Tuning a minibinder against a cupin

A proline juts from a loop of the target, a cupin from Alphaproteobacteria, offering a small nonpolar ring in a site otherwise rich in charged side chains. The starting design, a helical minibinder of 63 residues, cradled that ring between its first and second helices, while an acidic stretch leading into its third helix faced the target's arginines and lysines.

Target sequence: MSNLVTFSHDVNTLPEPTSRQPVAPELISGAAPNFRSWIQDLSFEGKVRSGIWEATPGLTQCLKPKTYEYCLLLEGAVEITEEGVGSTIYRKGDCFALKPGFTGTWKTLETLKKFYVAVTLD

Starting binder sequence: EAFTPSEQRMLEALKEPSAREYLESLARMRAAGILFEDDDHESLLDFYLRLMEKVERRRRAAQ

The predicted pose of the binder on its target:
């Protein structure tokens, strides 16, 4: 039994993703993006999650009341707006973290893929 | 206590019954032990539940 997890940034090496389109209240306005998710690890009964996530252009709420999420952008571009603070554009190669308590919006500017690690607190 | 802009945006969206039912369906999936395939559903539901608790507290304080 192994406690070593190998991650892939190449989705062609992974099982089929799940797909969805957000609706209100997650979708803010405009045409719904398509989200695809390749979960590569689930630990602590799902409280620690990691893998690849893909989004086409769109505008959705970004609300992390008790989740810490590290993101590495593999492709594309996103504009993240933090409520009461401002906006930042991230592109391929950039990394950032959304800390617990974050509120704002996620605007996919160019179809993106991110590698993420999300940790949800109790 | 006032609602924040994000809370106000959620409350406005929740005026549509379908938006509320969508969030309640996520709550039922969590209660049934179904893991969400997308991390954003977990966080969206957490925010919704905290907001509903805040709404209830304010309602009781106004009685």
């Amino acid at each position: 039994m192994s406690n070593l997890v190998t991650f892939s940034h190449d989705v062609n090496t992974l099982p089929e993703p799940t797909s969805r389109q957000p609706v209100a209240p997650e979708l803010i306005s405009g045409a719904a993006p398509n989200f695809r998710s390749w979960i590569q690890d689930l630990s602590f009964e799902g409280k620690v999650r990691s893998g690849i996530w893909e989004a086409t252009p769109g505008l959705t709420q970004c609300l992390k009341p008790k989740t810490y999420e590290y993101c590495l952008l593999l492709e594309g571009a996103v504009e993240i707006t933090e409520e009461g603070v401002g906006s930042t554009i991230y592109r391929k190669g950039d990394c950032f973290a959304l800390k617990p308590g974050f509120t704002g919006t996620w605007k996919t500017l160019e179809t993106l893929k991110k590698f993420y690690v999300a940790v949800t607190l109790d | 206590e006032a609602f924040t802009p994000s809370e106000q945006r959620m409350l406005e969206a929740l005026k549509e019954p379908s938006a509320r039912e969508y969030l309640e369906s996520l709550a039922r999936m969590r209660a049934a032990g179904i893991l969400f395939e997308d991390d954003d559903h977990e966080s969206l539901l957490d925010f919704y539940l905290r907001l509903m608790e805040k709404v209830e507290r304010r309602r009781r304080a106004a009685q």

All the structures and outcomes here were predicted by a model, and none was measured. Mutations were always made in the binder, and each trial was built on and compared with the best design so far.

The first trial, Phe47Tyr, added a hydroxyl to a third-helix ring that rested on the target's Leu63 and Pro65. It neither helped nor hurt predicted binding. Tyrosine kept both contacts, although binder Arg9 drew away from target Gln61. The patch apparently accepted either aromatic ring, and the starting design stayed in place.

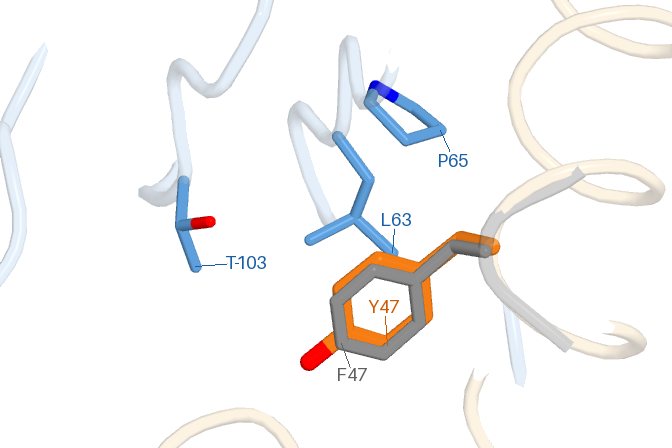
Phe47Tyr beside target Leu63, Pro65 and Thr103, with the old side chain in gray, the new one in orange and target residues in blue. These views use one predicted model apiece and draw its polar contacts as dashes; the text goes by what most predictions agree on, which may be fewer bonds.

Phe47Ile replaced the same ring over target Leu63 and Pro65 with a branched aliphatic side chain. When this mutation was made, predicted binding went down sharply. The binder could no longer be placed reliably, so there were no new contacts to read. Isoleucine may have been a poor substitute for a broad, flat ring.

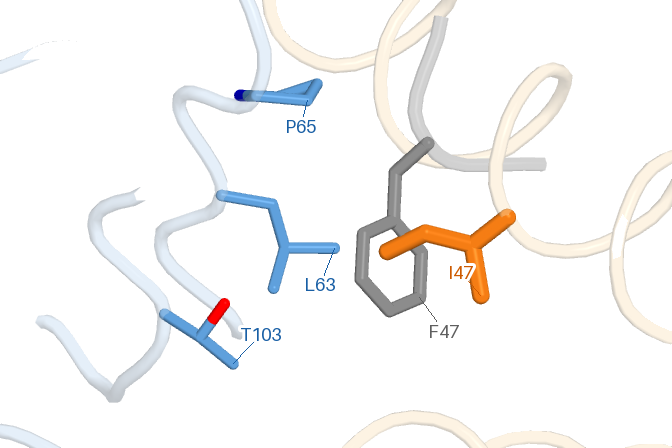
Phe47Ile with target Leu63, Pro65 and Thr103.

Leu44His changed a third-helix residue that lay against the target's Glu26. I'd call it neutral for predicted binding. Histidine still met Glu26 and also reached target Leu63. Elsewhere, binder Tyr22 gained contact with target Pro25, while binder His41 and Arg50 lost hydrogen bonds. The gains and losses may have cancelled out, and leucine stayed.

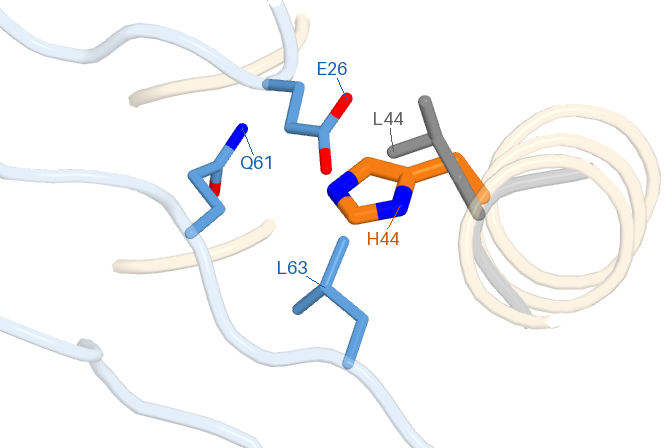
Leu44His with target Glu26, Gln61 and Leu63.

The fourth trial combined Ser6Lys, Tyr22Met and Phe47Met. On the target, the serine had hydrogen-bonded to Glu83, the tyrosine had touched Val23, and the phenylalanine had covered Leu63 and Pro65. With these mutations, predicted binding weakened greatly, and no dependable arrangement of the complex emerged. Losing the ring at position 47 was a plausible cause, but the blame could not be assigned to one mutation.

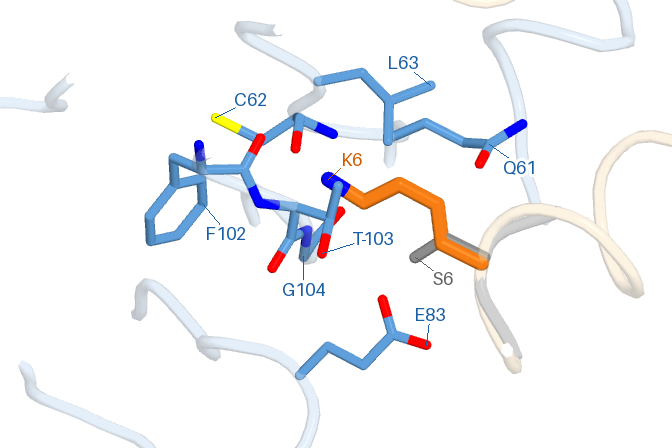
Ser6Lys, overlaid on the earlier design's pose, near target Gln61, Glu83 and Thr103.

Ser43Trp altered a third-helix serine that sat against the target's Lys64 and hydrogen-bonded to its Thr67. Think of it as a major downgrade to predicted binding. The model found no convincing way to seat the binder. Tryptophan was probably too bulky for this spot, and it also removed the serine's hydroxyl.

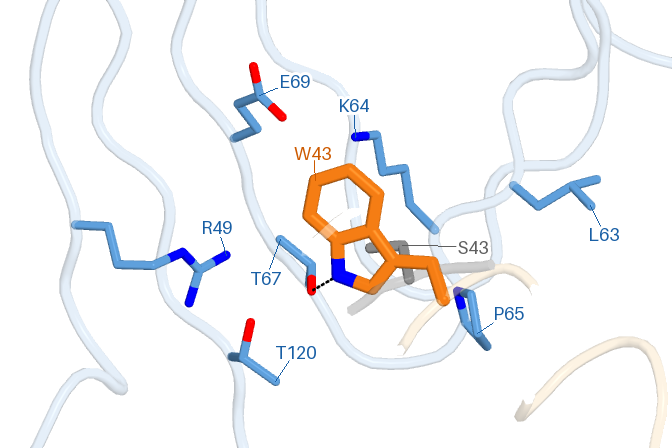
Ser43Trp among target residues including Lys64, Pro65 and Thr67.

Phe47Val put a small branched residue in place of the ring on target Leu63 and Pro65. In summary, the prediction was a setback. Valine touched Leu63 but not Pro65. Binder Ser43 and Leu44 picked up contacts, while binder Arg9 and Glu37 lost some. The short side chain seemed unable to span the patch, and shifts around it did not compensate.

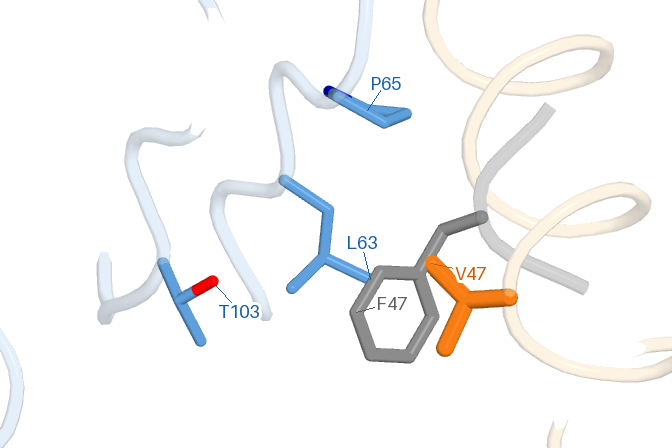
Phe47Val with target Leu63, Pro65 and Thr103.

Glu37Asn, His41Tyr and Phe47Lys came together in the seventh trial. The loop glutamate had touched target Thr18 and made a backbone hydrogen bond to target Ser37. The histidine had hydrogen-bonded to target Arg20, and the phenylalanine had lain on target Leu63 and Pro65. The combination badly hurt predicted binding and left the binder's placement uncertain. A charged lysine on a nonpolar patch was one suspect, though its effect was not isolated.

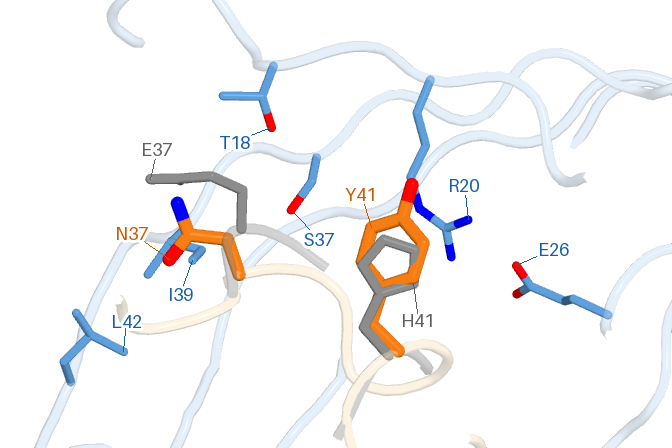
Glu37Asn and His41Tyr, overlaid on the earlier design's pose, near target Thr18, Arg20 and Ser37.

Pro5Glu changed a proline at the start of the first helix that leaned on the target's Glu83. When it was made, predicted binding went up, and the mutation was carried forward. Glutamate kept the contact and added a backbone hydrogen bond to Glu83, despite bringing like charges together. Proline has no backbone NH to donate, so the gain probably came from supplying one.

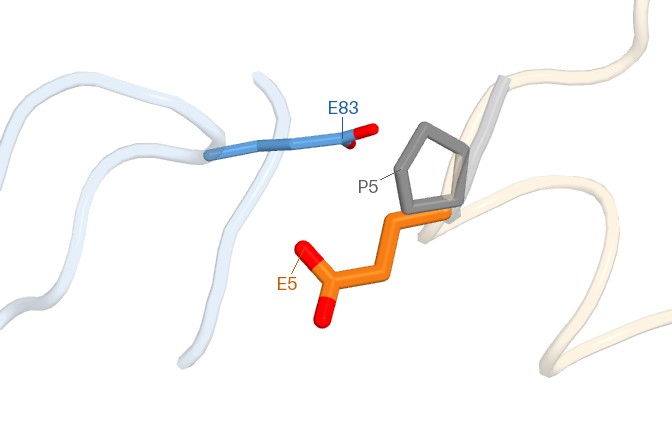
Pro5Glu with target Glu83.

Leu44Ala trimmed the leucine lying against target Glu26 to a methyl group. I'd call it a heavy loser for predicted binding. Alanine had no lasting contact with the target. Binder His41 and Ser43 lost their hydrogen bonds to target Arg20 and Thr67, although other polar contacts formed nearby. Since histidine had been tolerated, this position seemed to need enough bulk to reach the target.

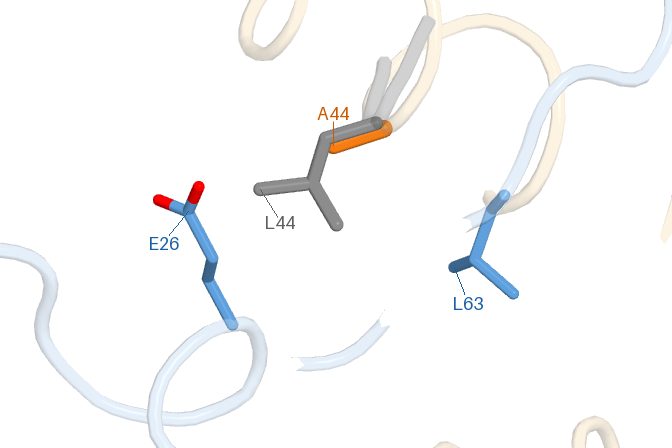
Leu44Ala with target Glu26 and Leu63.

Leu23Met swapped a second-helix leucine that pressed on the target's loop proline, Pro25. With this mutation, predicted binding improved, and it joined Pro5Glu in the best design so far. Methionine touched the same proline, and binder Ser6 gained contact with target Thr103. A flexible, unbranched chain may have fitted the ring more snugly, though the contacts alone did not establish that.

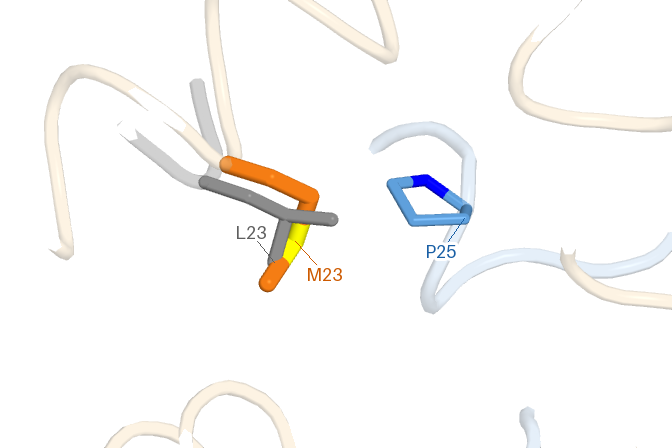
Leu23Met with target Pro25.

The eleventh trial made Asp39Asn, Asp46Thr and Phe47Ile in the third helix. At this point, binder Asp39 formed salt bridges with target Arg49 and Lys64, close to target Glu69. Binder Asp46 touched target Lys66, and the phenylalanine covered target Leu63, Pro65 and Thr103. Think of the set as a downgrade to predicted binding. Asparagine traded the salt bridges for hydrogen bonds to target Thr67 and Thr120, threonine met Pro65, and isoleucine touched Leu63 and Pro65. The loss fitted the earlier Phe47Ile result, though it was milder, and both the background and the accompanying mutations differed.

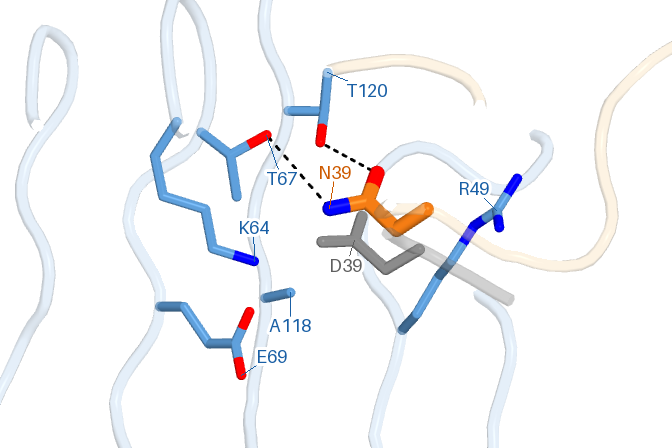
Asp39Asn among target residues including Arg49, Lys64, Thr67 and Thr120.

Arg50Leu removed the charge from a third-helix residue resting on target Pro65. The predicted result, in short, was a neutral change, and it was not kept. Leucine rested on the same proline, suggesting that arginine's charge contributed little there.

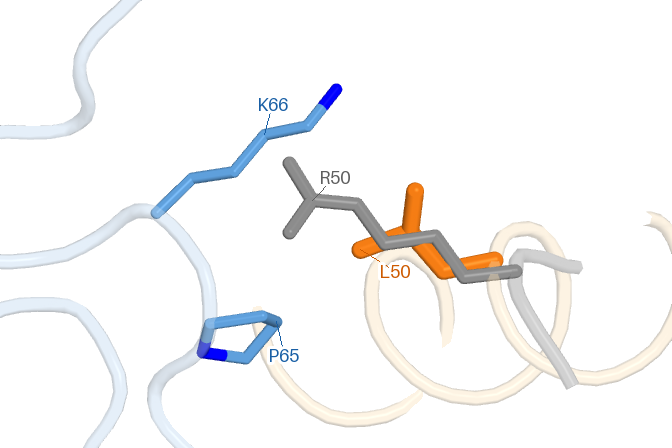
Arg50Leu with target Pro65 and Lys66.

Ala19Met lengthened a second-helix alanine that touched the target's Ala24. It hurt predicted binding severely. Methionine still touched Ala24, but binder Ser43 lost its hydrogen bond to target Thr67. Extra bulk at a close approach may have nudged the binder out of position, though so small a change in contacts did not fully explain the drop.

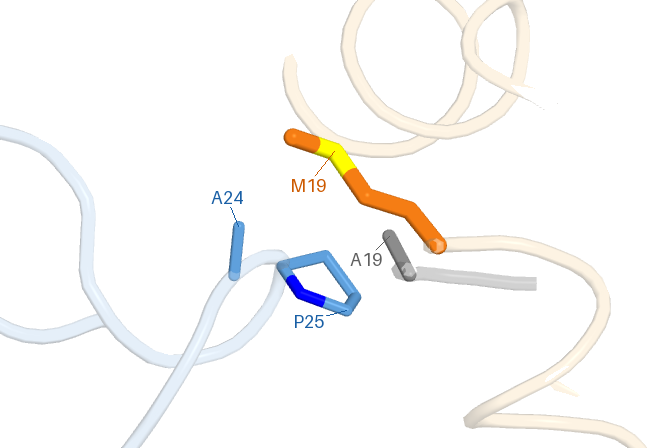
Ala19Met with target Ala24 and Pro25.

Leu35Pro changed a loop residue that had no consistent contact with the target. When it was made, predicted binding stayed put, so leucine remained. Proline did not engage the target either, and the loop apparently tolerated its stiffer backbone.

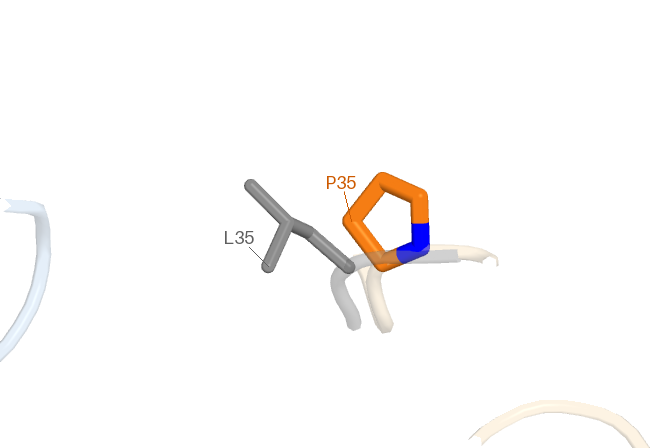
Leu35Pro, with no target residue close enough to be drawn.

Glu5Ile replaced the glutamate that lay against target Glu83 and bonded to it through the backbone. I'd call it neutral for predicted binding, and glutamate stayed. Isoleucine preserved the contact and the hydrogen bond while removing the pairing of like charges. That such different side chains fared alike supported the idea that the backbone NH was what mattered.

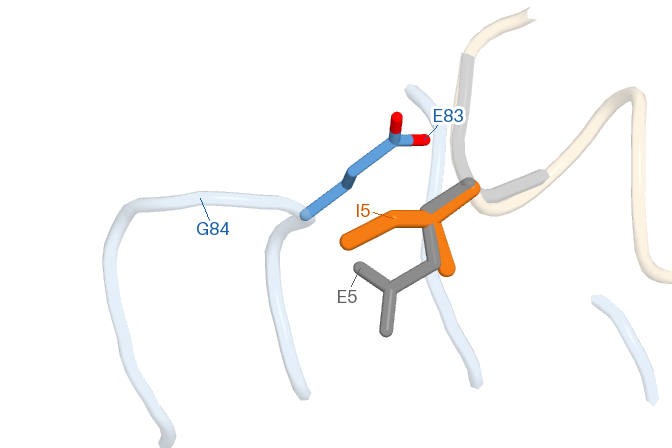
Glu5Ile with target Glu83 and Gly84.

Met10Phe placed a ring in the first helix where methionine had touched target Pro25. With it, predicted binding held steady. Phenylalanine kept that contact and reached target Leu63, but binder Arg9 lost touch with target Gln61. The trade appeared even, and it was not carried forward.

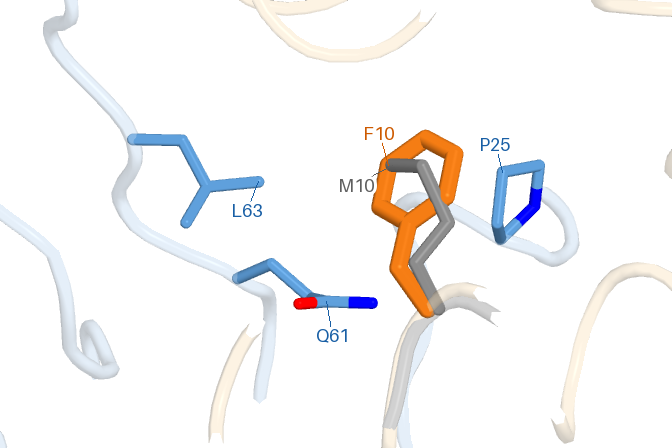
Met10Phe with target Pro25, Gln61 and Leu63.

Arg50Gln exchanged the arginine on target Pro65 for a shorter, uncharged polar residue. Think of it as a neutral mutation for predicted binding. Glutamine only grazed target Pro65 and Lys66, which suggested that even close packing at this position was dispensable.

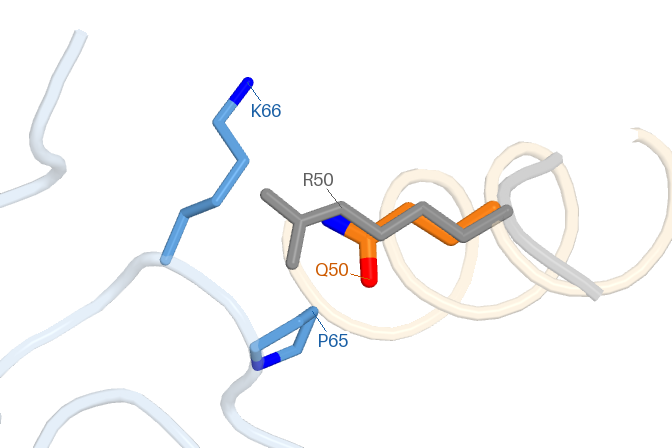
Arg50Gln with target Pro65 and Lys66.

Arg50Glu reversed the charge of that same arginine beside target Pro65. The prediction amounted to another neutral change, and arginine was retained. Glutamate merely brushed target Pro65 and Lys66, forming no salt bridge, and binder Asp46 lost its contact with that lysine. Position 50 seemed indifferent to charge.

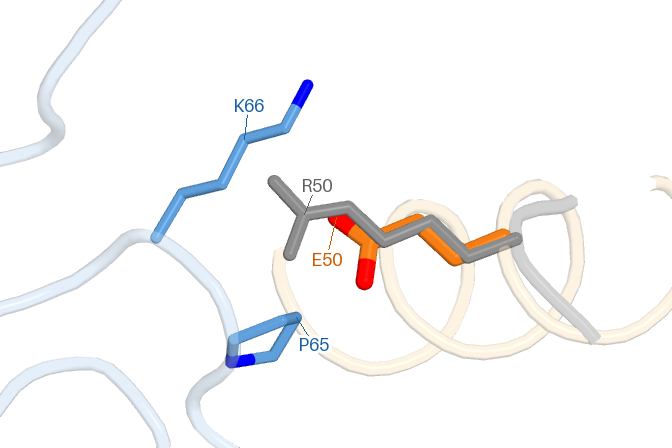
Arg50Glu with target Pro65 and Lys66.

Asp40Asn, His41Thr and Glu42Asp changed consecutive residues early in the third helix. The aspartate had formed a salt bridge with target Lys64 while sitting near target Glu26 and Glu69. The histidine had leaned on and hydrogen-bonded to target Arg20, and the glutamate had scarcely reached target Arg49. Together, the mutations helped predicted binding and were kept. Binder Asn40 hydrogen-bonded to Lys64, Thr41 only skimmed Arg20, and Asp42 took over the salt bridge to Arg49 from binder Asp39. Removing a negative charge near the target's glutamates may have eased repulsion, but no mutation was tested alone, so none could take the credit.

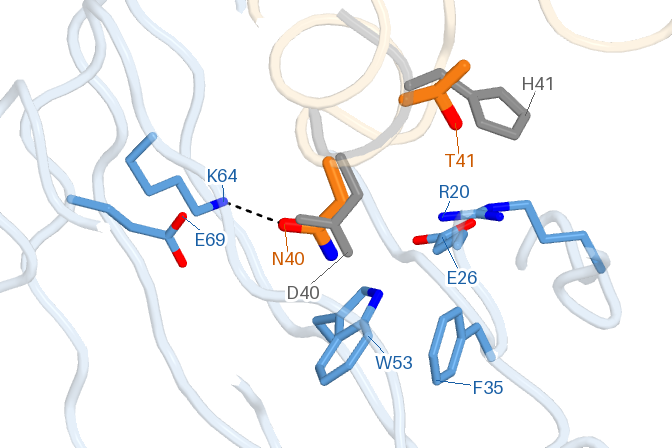
Asp40Asn and His41Thr among target residues including Arg20, Glu26, Lys64 and Glu69.

That variant was the best overall. It carried Pro5Glu, Leu23Met, Asp40Asn, His41Thr and Glu42Asp, its interface was modelled with confidence, and its predicted binding ranked far above that of the start.

Final binder sequence: EAFTESEQRMLEALKEPSAREYMESLARMRAAGILFEDDNTDSLLDFYLRLMEKVERRRRAAQ

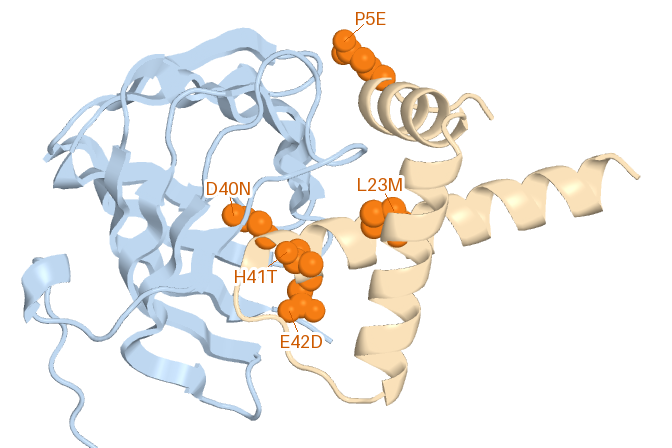
The whole final complex, with the target in pale blue, the binder in pale orange and side chains that differ from the start as orange spheres.

Against this cupin, the predictions favor well-fitted packing on two nonpolar patches. The target's Leu63 and Pro65 suit an aromatic ring at binder position 47, either phenylalanine or tyrosine. The target's Pro25 suits methionine over leucine at position 23, with methionine or phenylalanine at position 10. Nearby, the binder does best with small residues at 19 and 43, namely alanine and serine, and with a residue at 44 large enough to reach target Glu26, such as leucine or histidine.

Among the polar contacts, the predictions favor a residue at binder position 5 that can offer a backbone NH to target Glu83. The best design paired binder Asp38 and Asp42 with target Arg20 and Arg49 and placed a neutral Asn40 by target Lys64, though positions 40 to 42 are supported only as a set. Binder positions 35 and 50 look permissive. The changes to avoid are proline at 5, added bulk at 19 or 43, alanine at 44 and loss of the aromatic ring at 47.